# Changing a nanobody against a Rap1a/Tai family immunity protein

The target is a Rap1a/Tai family immunity protein from Rhodobacterales.

Target sequence: MKHLVLATILTSSAGVVSAQSLDGNALWEVCSSTVRSDEAFCSGYVFGVNDGGMYTALAAQQNVEGSSLQETMRAVTDVLGYCTPNTVNSVQMVDVFVAYLKENPELRHIPAQILFTNALTEAFPCE

Starting nanobody, numbered sequentially along the chain: QVQLVESGGGLVQAGGSLRLSCAASESTFSRYAMGWFRQAPGPEREFVATILRPGNVTYYRNSVKGRFTISRDNAKNTVYLQMNNMKPEDTAVYYCAASRGAFSPKEEKYDYWGQGTQVTVSS

Modelled complex:
Amino acid sequence: MKHLVLATILTSSAGVVSAQSLDGNALWEVCSSTVRSDEAFCSGYVFGVNDGGMYTALAAQQNVEGSSLQETMRAVTDVLGYCTPNTVNSVQMVDVFVAYLKENPELRHIPAQILFTNALTEAFPCE
Amino acid sequence: QVQLVESGGGLVQAGGSLRLSCAASESTFSRYAMGWFRQAPGPEREFVATILRPGNVTYYRNSVKGRFTISRDNAKNTVYLQMNNMKPEDTAVYYCAASRGAFSPKEEKYDYWGQGTQVTVSS
Repeated sequence: MKHLVLATILTSSAGVVSAQSLDGNALWEVCSSTVRSDEAFCSGYVFGVNDGGMYTALAAQQNVEGSSLQETMRAVTDVLGYCTPNTVNSVQMVDVFVAYLKENPELRHIPAQILFTNALTEAFPCE
Repeated sequence: QVQLVESGGGLVQAGGSLRLSCAASESTFSRYAMGWFRQAPGPEREFVATILRPGNVTYYRNSVKGRFTISRDNAKNTVYLQMNNMKPEDTAVYYCAASRGAFSPKEEKYDYWGQGTQVTVSS
């Protein structure tokens, strides 16, 4: 028995580790880049936030028994905050988001999912 | 379609506090981003603070950051501006404004406006 090494005391404060969202600065960098991997990341981010919003809205509606289709769709758009026409595709959503980031540099410190929703609400308001 | 009515303005001594309220007439208030703007004697209205629909994202003019707090109560269709450590340069007419869910420091993004409430800070 050569060395009983003293165990390092990890004083893990059992601290709350919260996941950090990417902000508008991070998305501005990748979305304004001409590097293909950055372009793919930008598009994937937009697709993910939009799809995640749809899923969350549908999941929230499943807790409301007896809802009609119209009531369900109204609840979904209330959660999303924006109402894109059927002809708007994901590429156009990316373009709207990038233009918003370009025009609003003072807001880029805000989490990017919030900025995306704000951009789409401005471009495609419900009603 | 949305009517906004400010209240709570008045005279306060420098270093004092005042709370403004803005009541909205619309049951869809929770869909609007809300903002406060002010106009001192002179031509230009300036941004003070804005708050997003769920109420946990805020943005402030640098000169009021740390002194003013914007908040909202969606159940009461009301937005508030708590103004602490007030200074003579805070003297202005304060306006409440609503945007169709897109919060911004830019006044042209706001669709509905209140009539304003006077705030005067005496030295």

Every structure and every effect on binding described here comes from computation, not from experiment.

## Round 1

How would binding to the target shift if the binder took on S99T+A102G+D111N?

It is predicted to strengthen, and all three CDR3 changes carry forward. Binder A102 rests against target E122, whereas G102 only grazes target N118, T121 and E122. Binder positions 99 and 111 make no lasting contact before or after, while binder Y59 gains one with target I110. Losing a methyl group may let the loop settle closer, but this round alone cannot divide the credit.

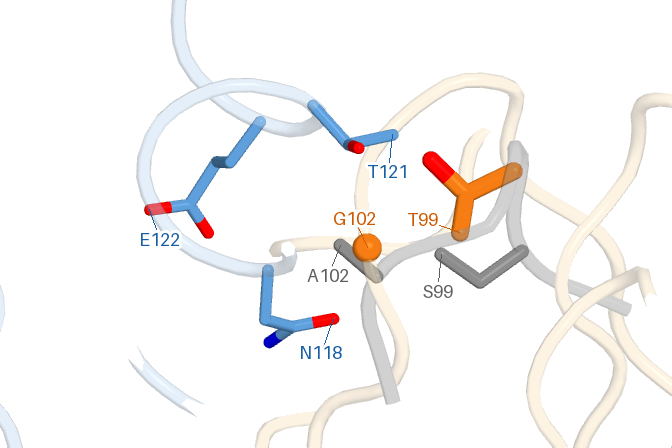
A102G and S99T, with old side chains in gray, new ones in orange, and target N118, T121 and E122 in blue. Here and below, any dashes link polar atoms that lie close in one sampled model; the discussion ignores those that don't recur across predictions.

## Round 2

Does G102S impair binding to the target?

Yes, predicted binding is severely impaired, and glycine stays. Binder G102 skims target N118, T121 and E122, but the serine variant cannot be placed reliably on the target. Even a small side chain may crowd this helix, or the loop may need a backbone shape that favors glycine.

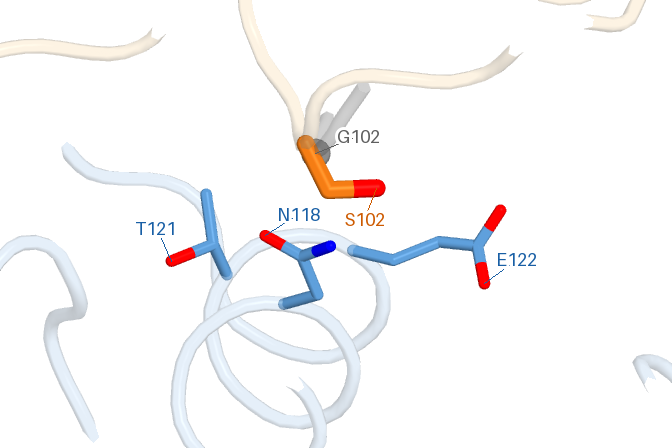
G102S beside target N118, T121 and E122.

## Round 3

Following R100W+G102L+K109N, how does the binder compare with the best design so far?

It is predicted to bind far worse, and the changes are dropped. In CDR3, R100 lightly touches target T121 and P125 to E127, G102 lies against the helix, and K109 forms a salt bridge with target E122. The variant has no dependable bound model. Added bulk and the lost charge pair are both plausible causes, and this round cannot separate them.

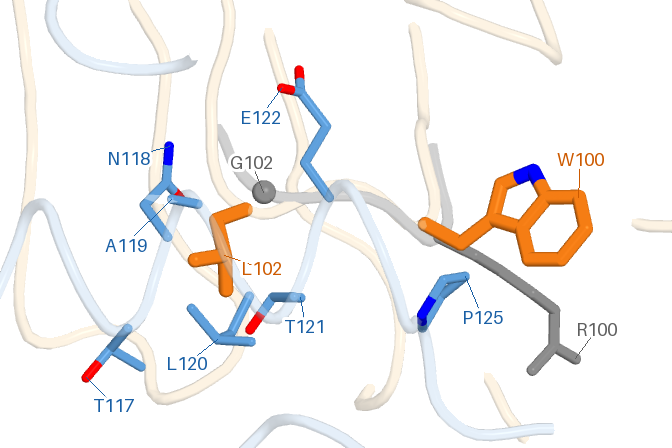
G102L and R100W laid onto the earlier design's pose, with target T117 to E122 and P125.

## Round 4

After N56D, how well does the binder bind?

Probably about as well as before, so N56 stays. Neither asparagine nor aspartate at this CDR2 position keeps a contact with the target, which may be why the added negative charge matters little.

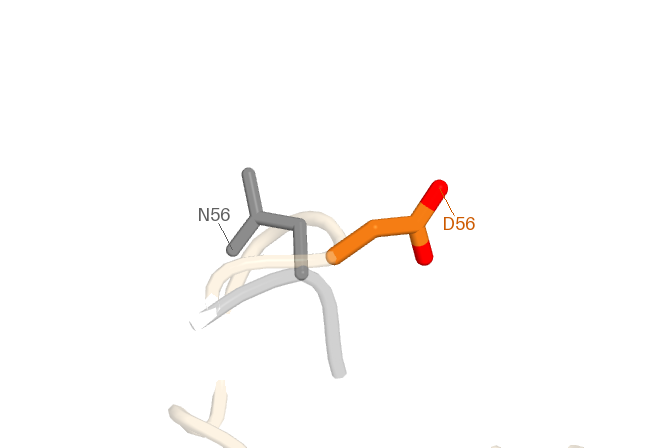
N56D, with no target residue near enough to draw.

## Round 5

How would binding shift if the binder took on Y59F?

It would probably not shift, and tyrosine is retained. In CDR2, Y59 lies against target L107, H109 and I110, and phenylalanine keeps the contacts with L107 and H109. This suggests that the aromatic ring does the useful work, while the hydroxyl and the I110 contact are dispensable.

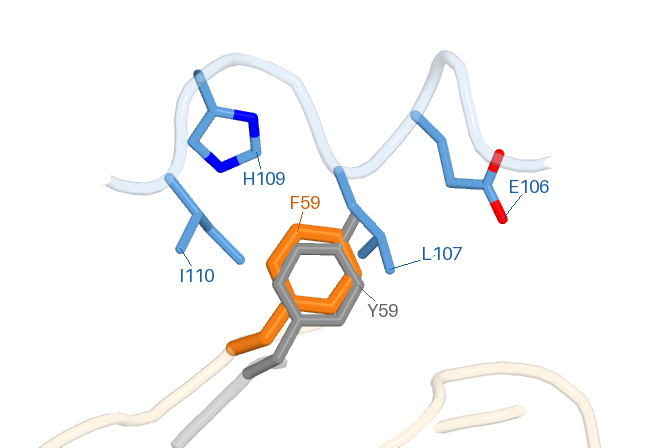
Y59F with target E106, L107, H109 and I110.

## Round 6

Does G101T impair binding to the target?

Yes, computed binding weakens, and the change is discarded. G101 in CDR3 brushes target T121 and E122, but with threonine the binder's placement becomes uncertain. A side chain that branches next to the backbone may fit poorly so near the helix, or may restrict the loop's turn.

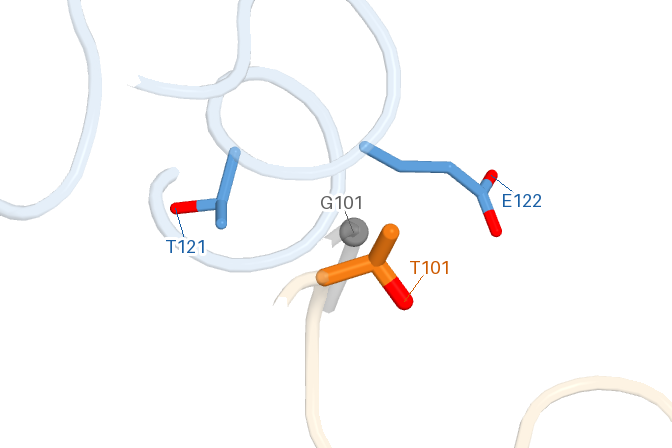
G101T beside target T121 and E122.

## Round 7

Following R31G, how does the binder compare with the best design so far?

It is expected to bind worse, so arginine stays. R31 in CDR1 forms a salt bridge with target D78 and a hydrogen bond to the backbone of target E127, while glycine holds no contact. These interactions apparently outweigh any repulsion between the arginine and nearby target R74.

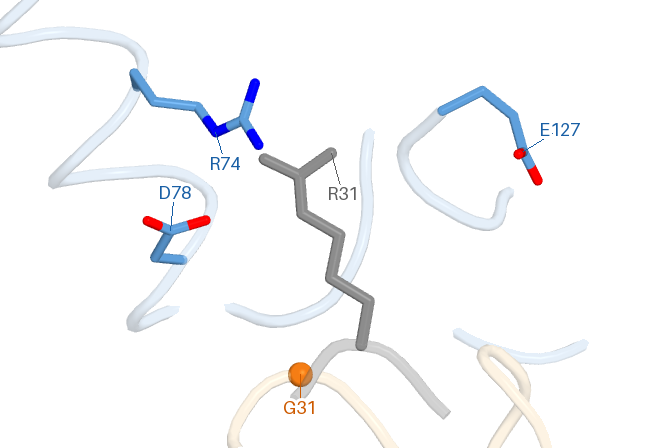
R31G with target R74, D78 and E127.

## Round 8

After G102Q, how well does the binder bind?

Probably far less well than before, and the change is set aside. Glycine's light contacts with target N118, T121 and E122 give way to an unresolved binding arrangement. Glutamine could offer hydrogen bonds to these polar residues, but there seems to be no room for it.

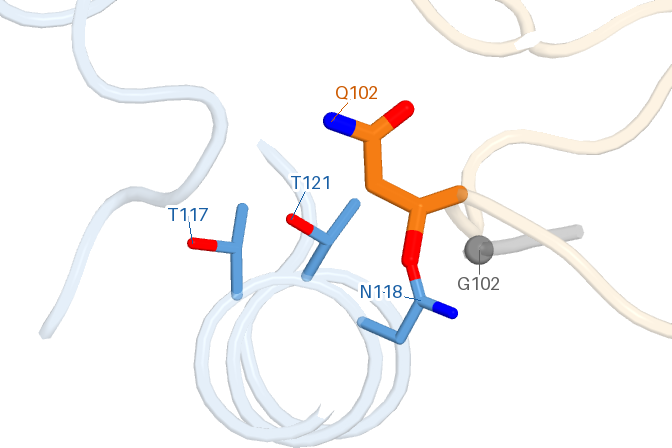
G102Q beside target T117, N118 and T121.

## Round 9

How would binding shift if the binder took on T99N?

It would likely weaken, so T99 remains. Neither residue steadily touches the target, so contacts do not explain the loss. Position 99 lies at the base of CDR3 and may influence how the loop is held.

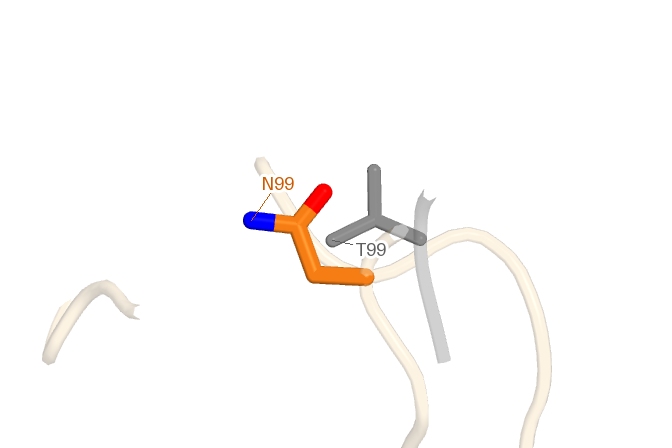
T99N, with no target residue within drawing range.

## Round 10

Does R53S+R100V+F103I impair binding to the target?

Yes, the predicted loss is large, and none of the changes is kept. R53 in CDR2 hydrogen bonds to the backbone of target D78 and rests on target G81. In CDR3, R100 grazes the target's C-terminal end, while F103 sits against target I110, I114 and N118 and makes a backbone hydrogen bond to N118. The variant finds no convincing placement. Several contact regions change together, so no single change can take the blame.

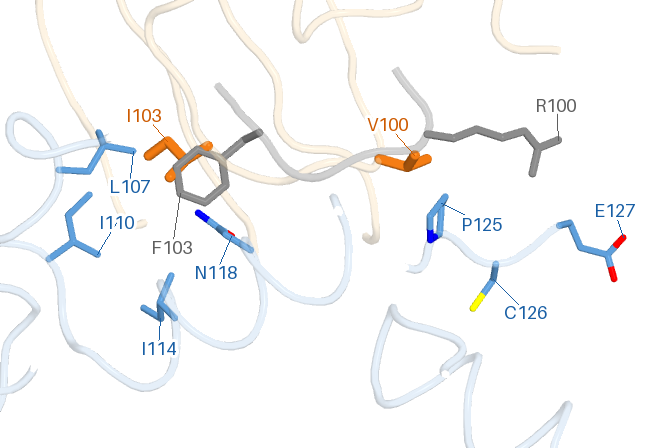
F103I and R100V with target L107, I110, I114, N118 and P125 to E127.

## Round 11

Following G102A, how does the binder compare with the best design so far?

It is predicted to bind far worse, and G102 stays. Restoring the original alanine replaces the glancing contacts with target N118, T121 and E122 with an uncertain fit. This isolates one change from round 1 and shows that glycine matters alongside binder T99 and N111. The starting design does accommodate alanine, so the penalty may depend on the rest of the loop.

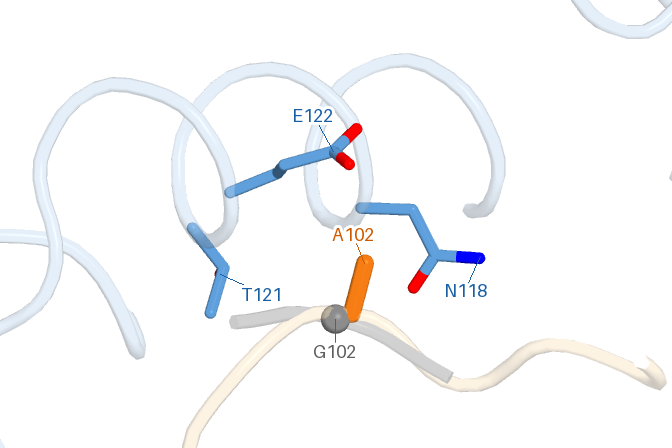
G102A beside target N118, T121 and E122.

## Round 12

After F103L, how well does the binder bind?

Probably less well than before, so phenylalanine is kept. Binder F103 covers target I110, I114 and N118, whereas the leucine variant yields no trustworthy complex. Leucine is also hydrophobic, which suggests that this patch needs the size or flat face of the ring.

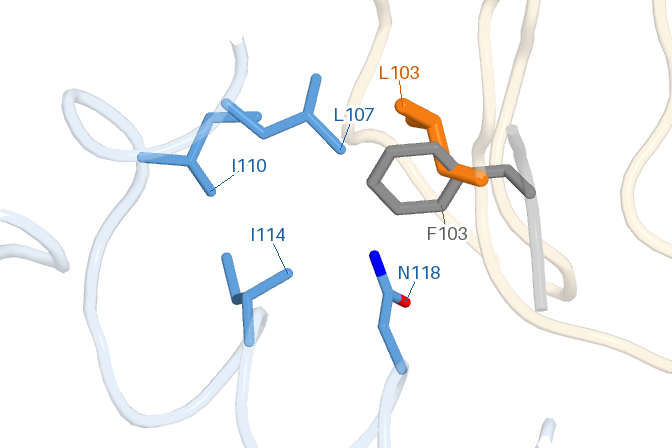
F103L with target L107, I110, I114 and N118.

## Round 13

How would binding shift if the binder took on Y59N?

It would likely weaken sharply, and the change is rejected. Binder Y59 leans on target L107, H109 and I110, and with asparagine no clear binding mode emerges. Since phenylalanine is tolerated here, the likely cause is the loss of a broad ring surface that a short polar amide cannot replace.

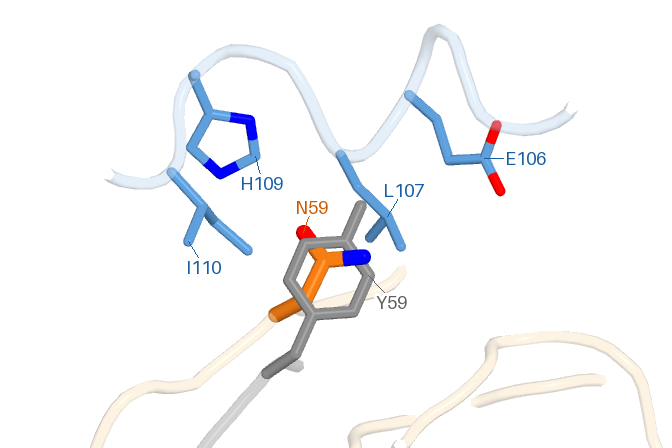
Y59N with target E106, L107, H109 and I110.

## Round 14

Does L52D impair binding to the target?

No, it greatly improves predicted binding and joins the best design so far. L52 in CDR2 only just reaches target N118, and aspartate makes no persistent contact. Binder R53 also loses its contact with target G81, as does binder Y59 with target I110. The contacts do not explain the gain. Aspartate might stabilize the CDR2 turn, or suit solvent better than a poorly buried leucine.

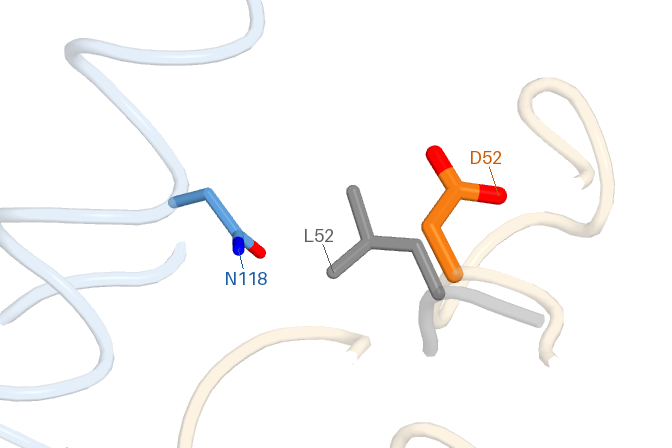
L52D near target N118.

## Round 15

Following G102L, how does the binder compare with the best design so far?

It is predicted to bind far worse, and glycine remains. Binder G102 still skims target N118, T121 and E122, while the leucine variant cannot be positioned with confidence. Tested without its companions from round 3, leucine is enough to cause a large loss, consistent with a tight space or a turn that needs glycine.

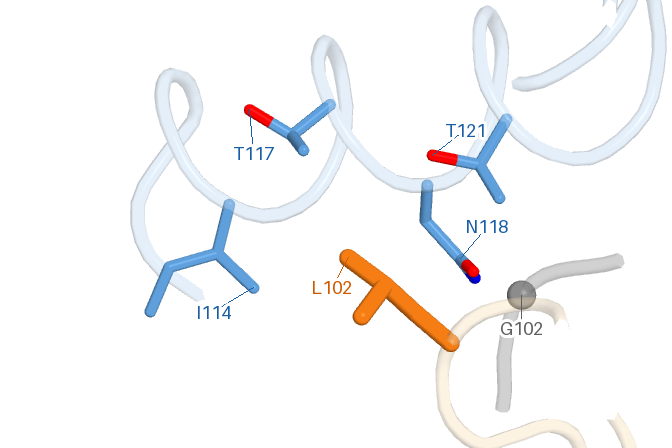
G102L with target I114, T117, N118 and T121.

## Round 16

After P54L, how well does the binder bind?

Probably better than before, and the change is kept. Neither residue at this CDR2 position holds a target contact. Elsewhere, binder R53 gains a hydrogen bond to the backbone of target V79, and binder G101 gains a backbone-to-backbone hydrogen bond with target E122. Removing proline's constraint may let neighboring R53 and the wider interface settle more favorably.

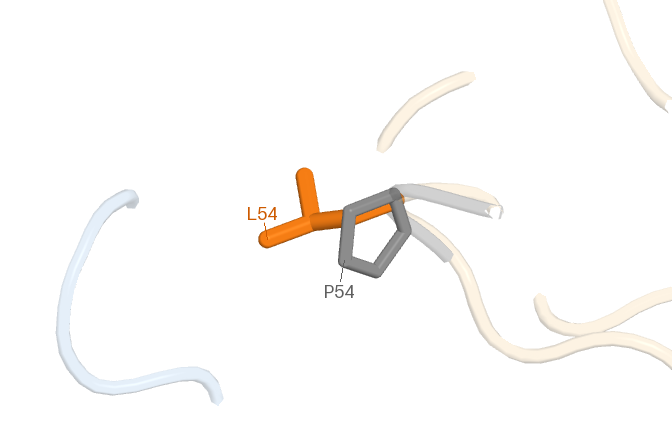
P54L, with no target residue close enough to show.

## The final design and what the target favors

The best design overall carries L52D+P54L+S99T+A102G+D111N. It is predicted to bind far better than the starting nanobody, and its interface is modelled with confidence.

Final sequence: QVQLVESGGGLVQAGGSLRLSCAASESTFSRYAMGWFRQAPGPEREFVATIDRLGNVTYYRNSVKGRFTISRDNAKNTVYLQMNNMKPEDTAVYYCAATRGGFSPKEEKYNYWGQGTQVTVSS

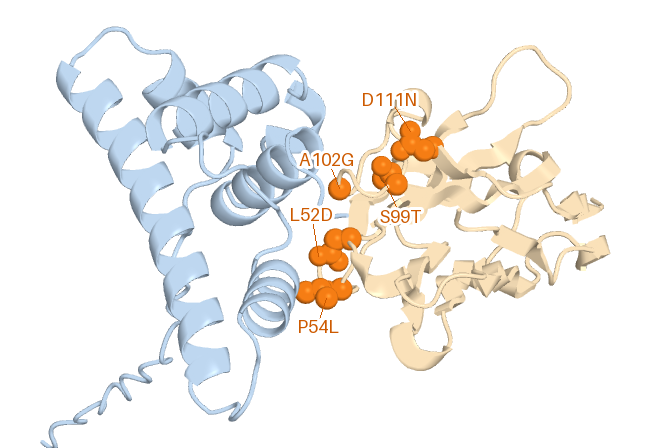
The final complex, with the target in pale blue, the binder in pale orange, and side chains that differ from the start as orange spheres.

The predictions favor a CDR3 with glycines at 101 and 102 against the target helix bearing N118, T121 and E122. They also favor aromatic rings: phenylalanine at binder 103 over target I110, I114 and N118, and tyrosine or phenylalanine at binder 59 against target L107 and H109.

Around these, the models place positively charged side chains. Binder R31 pairs with target D78, and binder K109 with target E122. Binder R53 hydrogen bonds to the target backbone at D78 and V79, and binder R100 at C126. Of these, only R31 is tested alone. Binder V57, P105 and K106 also make contacts but are never varied.

Away from direct contact, the predictions prefer aspartate at binder 52, leucine at 54, and threonine over asparagine at 99, possibly through loop shape. They argue against adding side chains at 101 or 102, trading either ring for a smaller nonaromatic group, and removing the arginine at 31.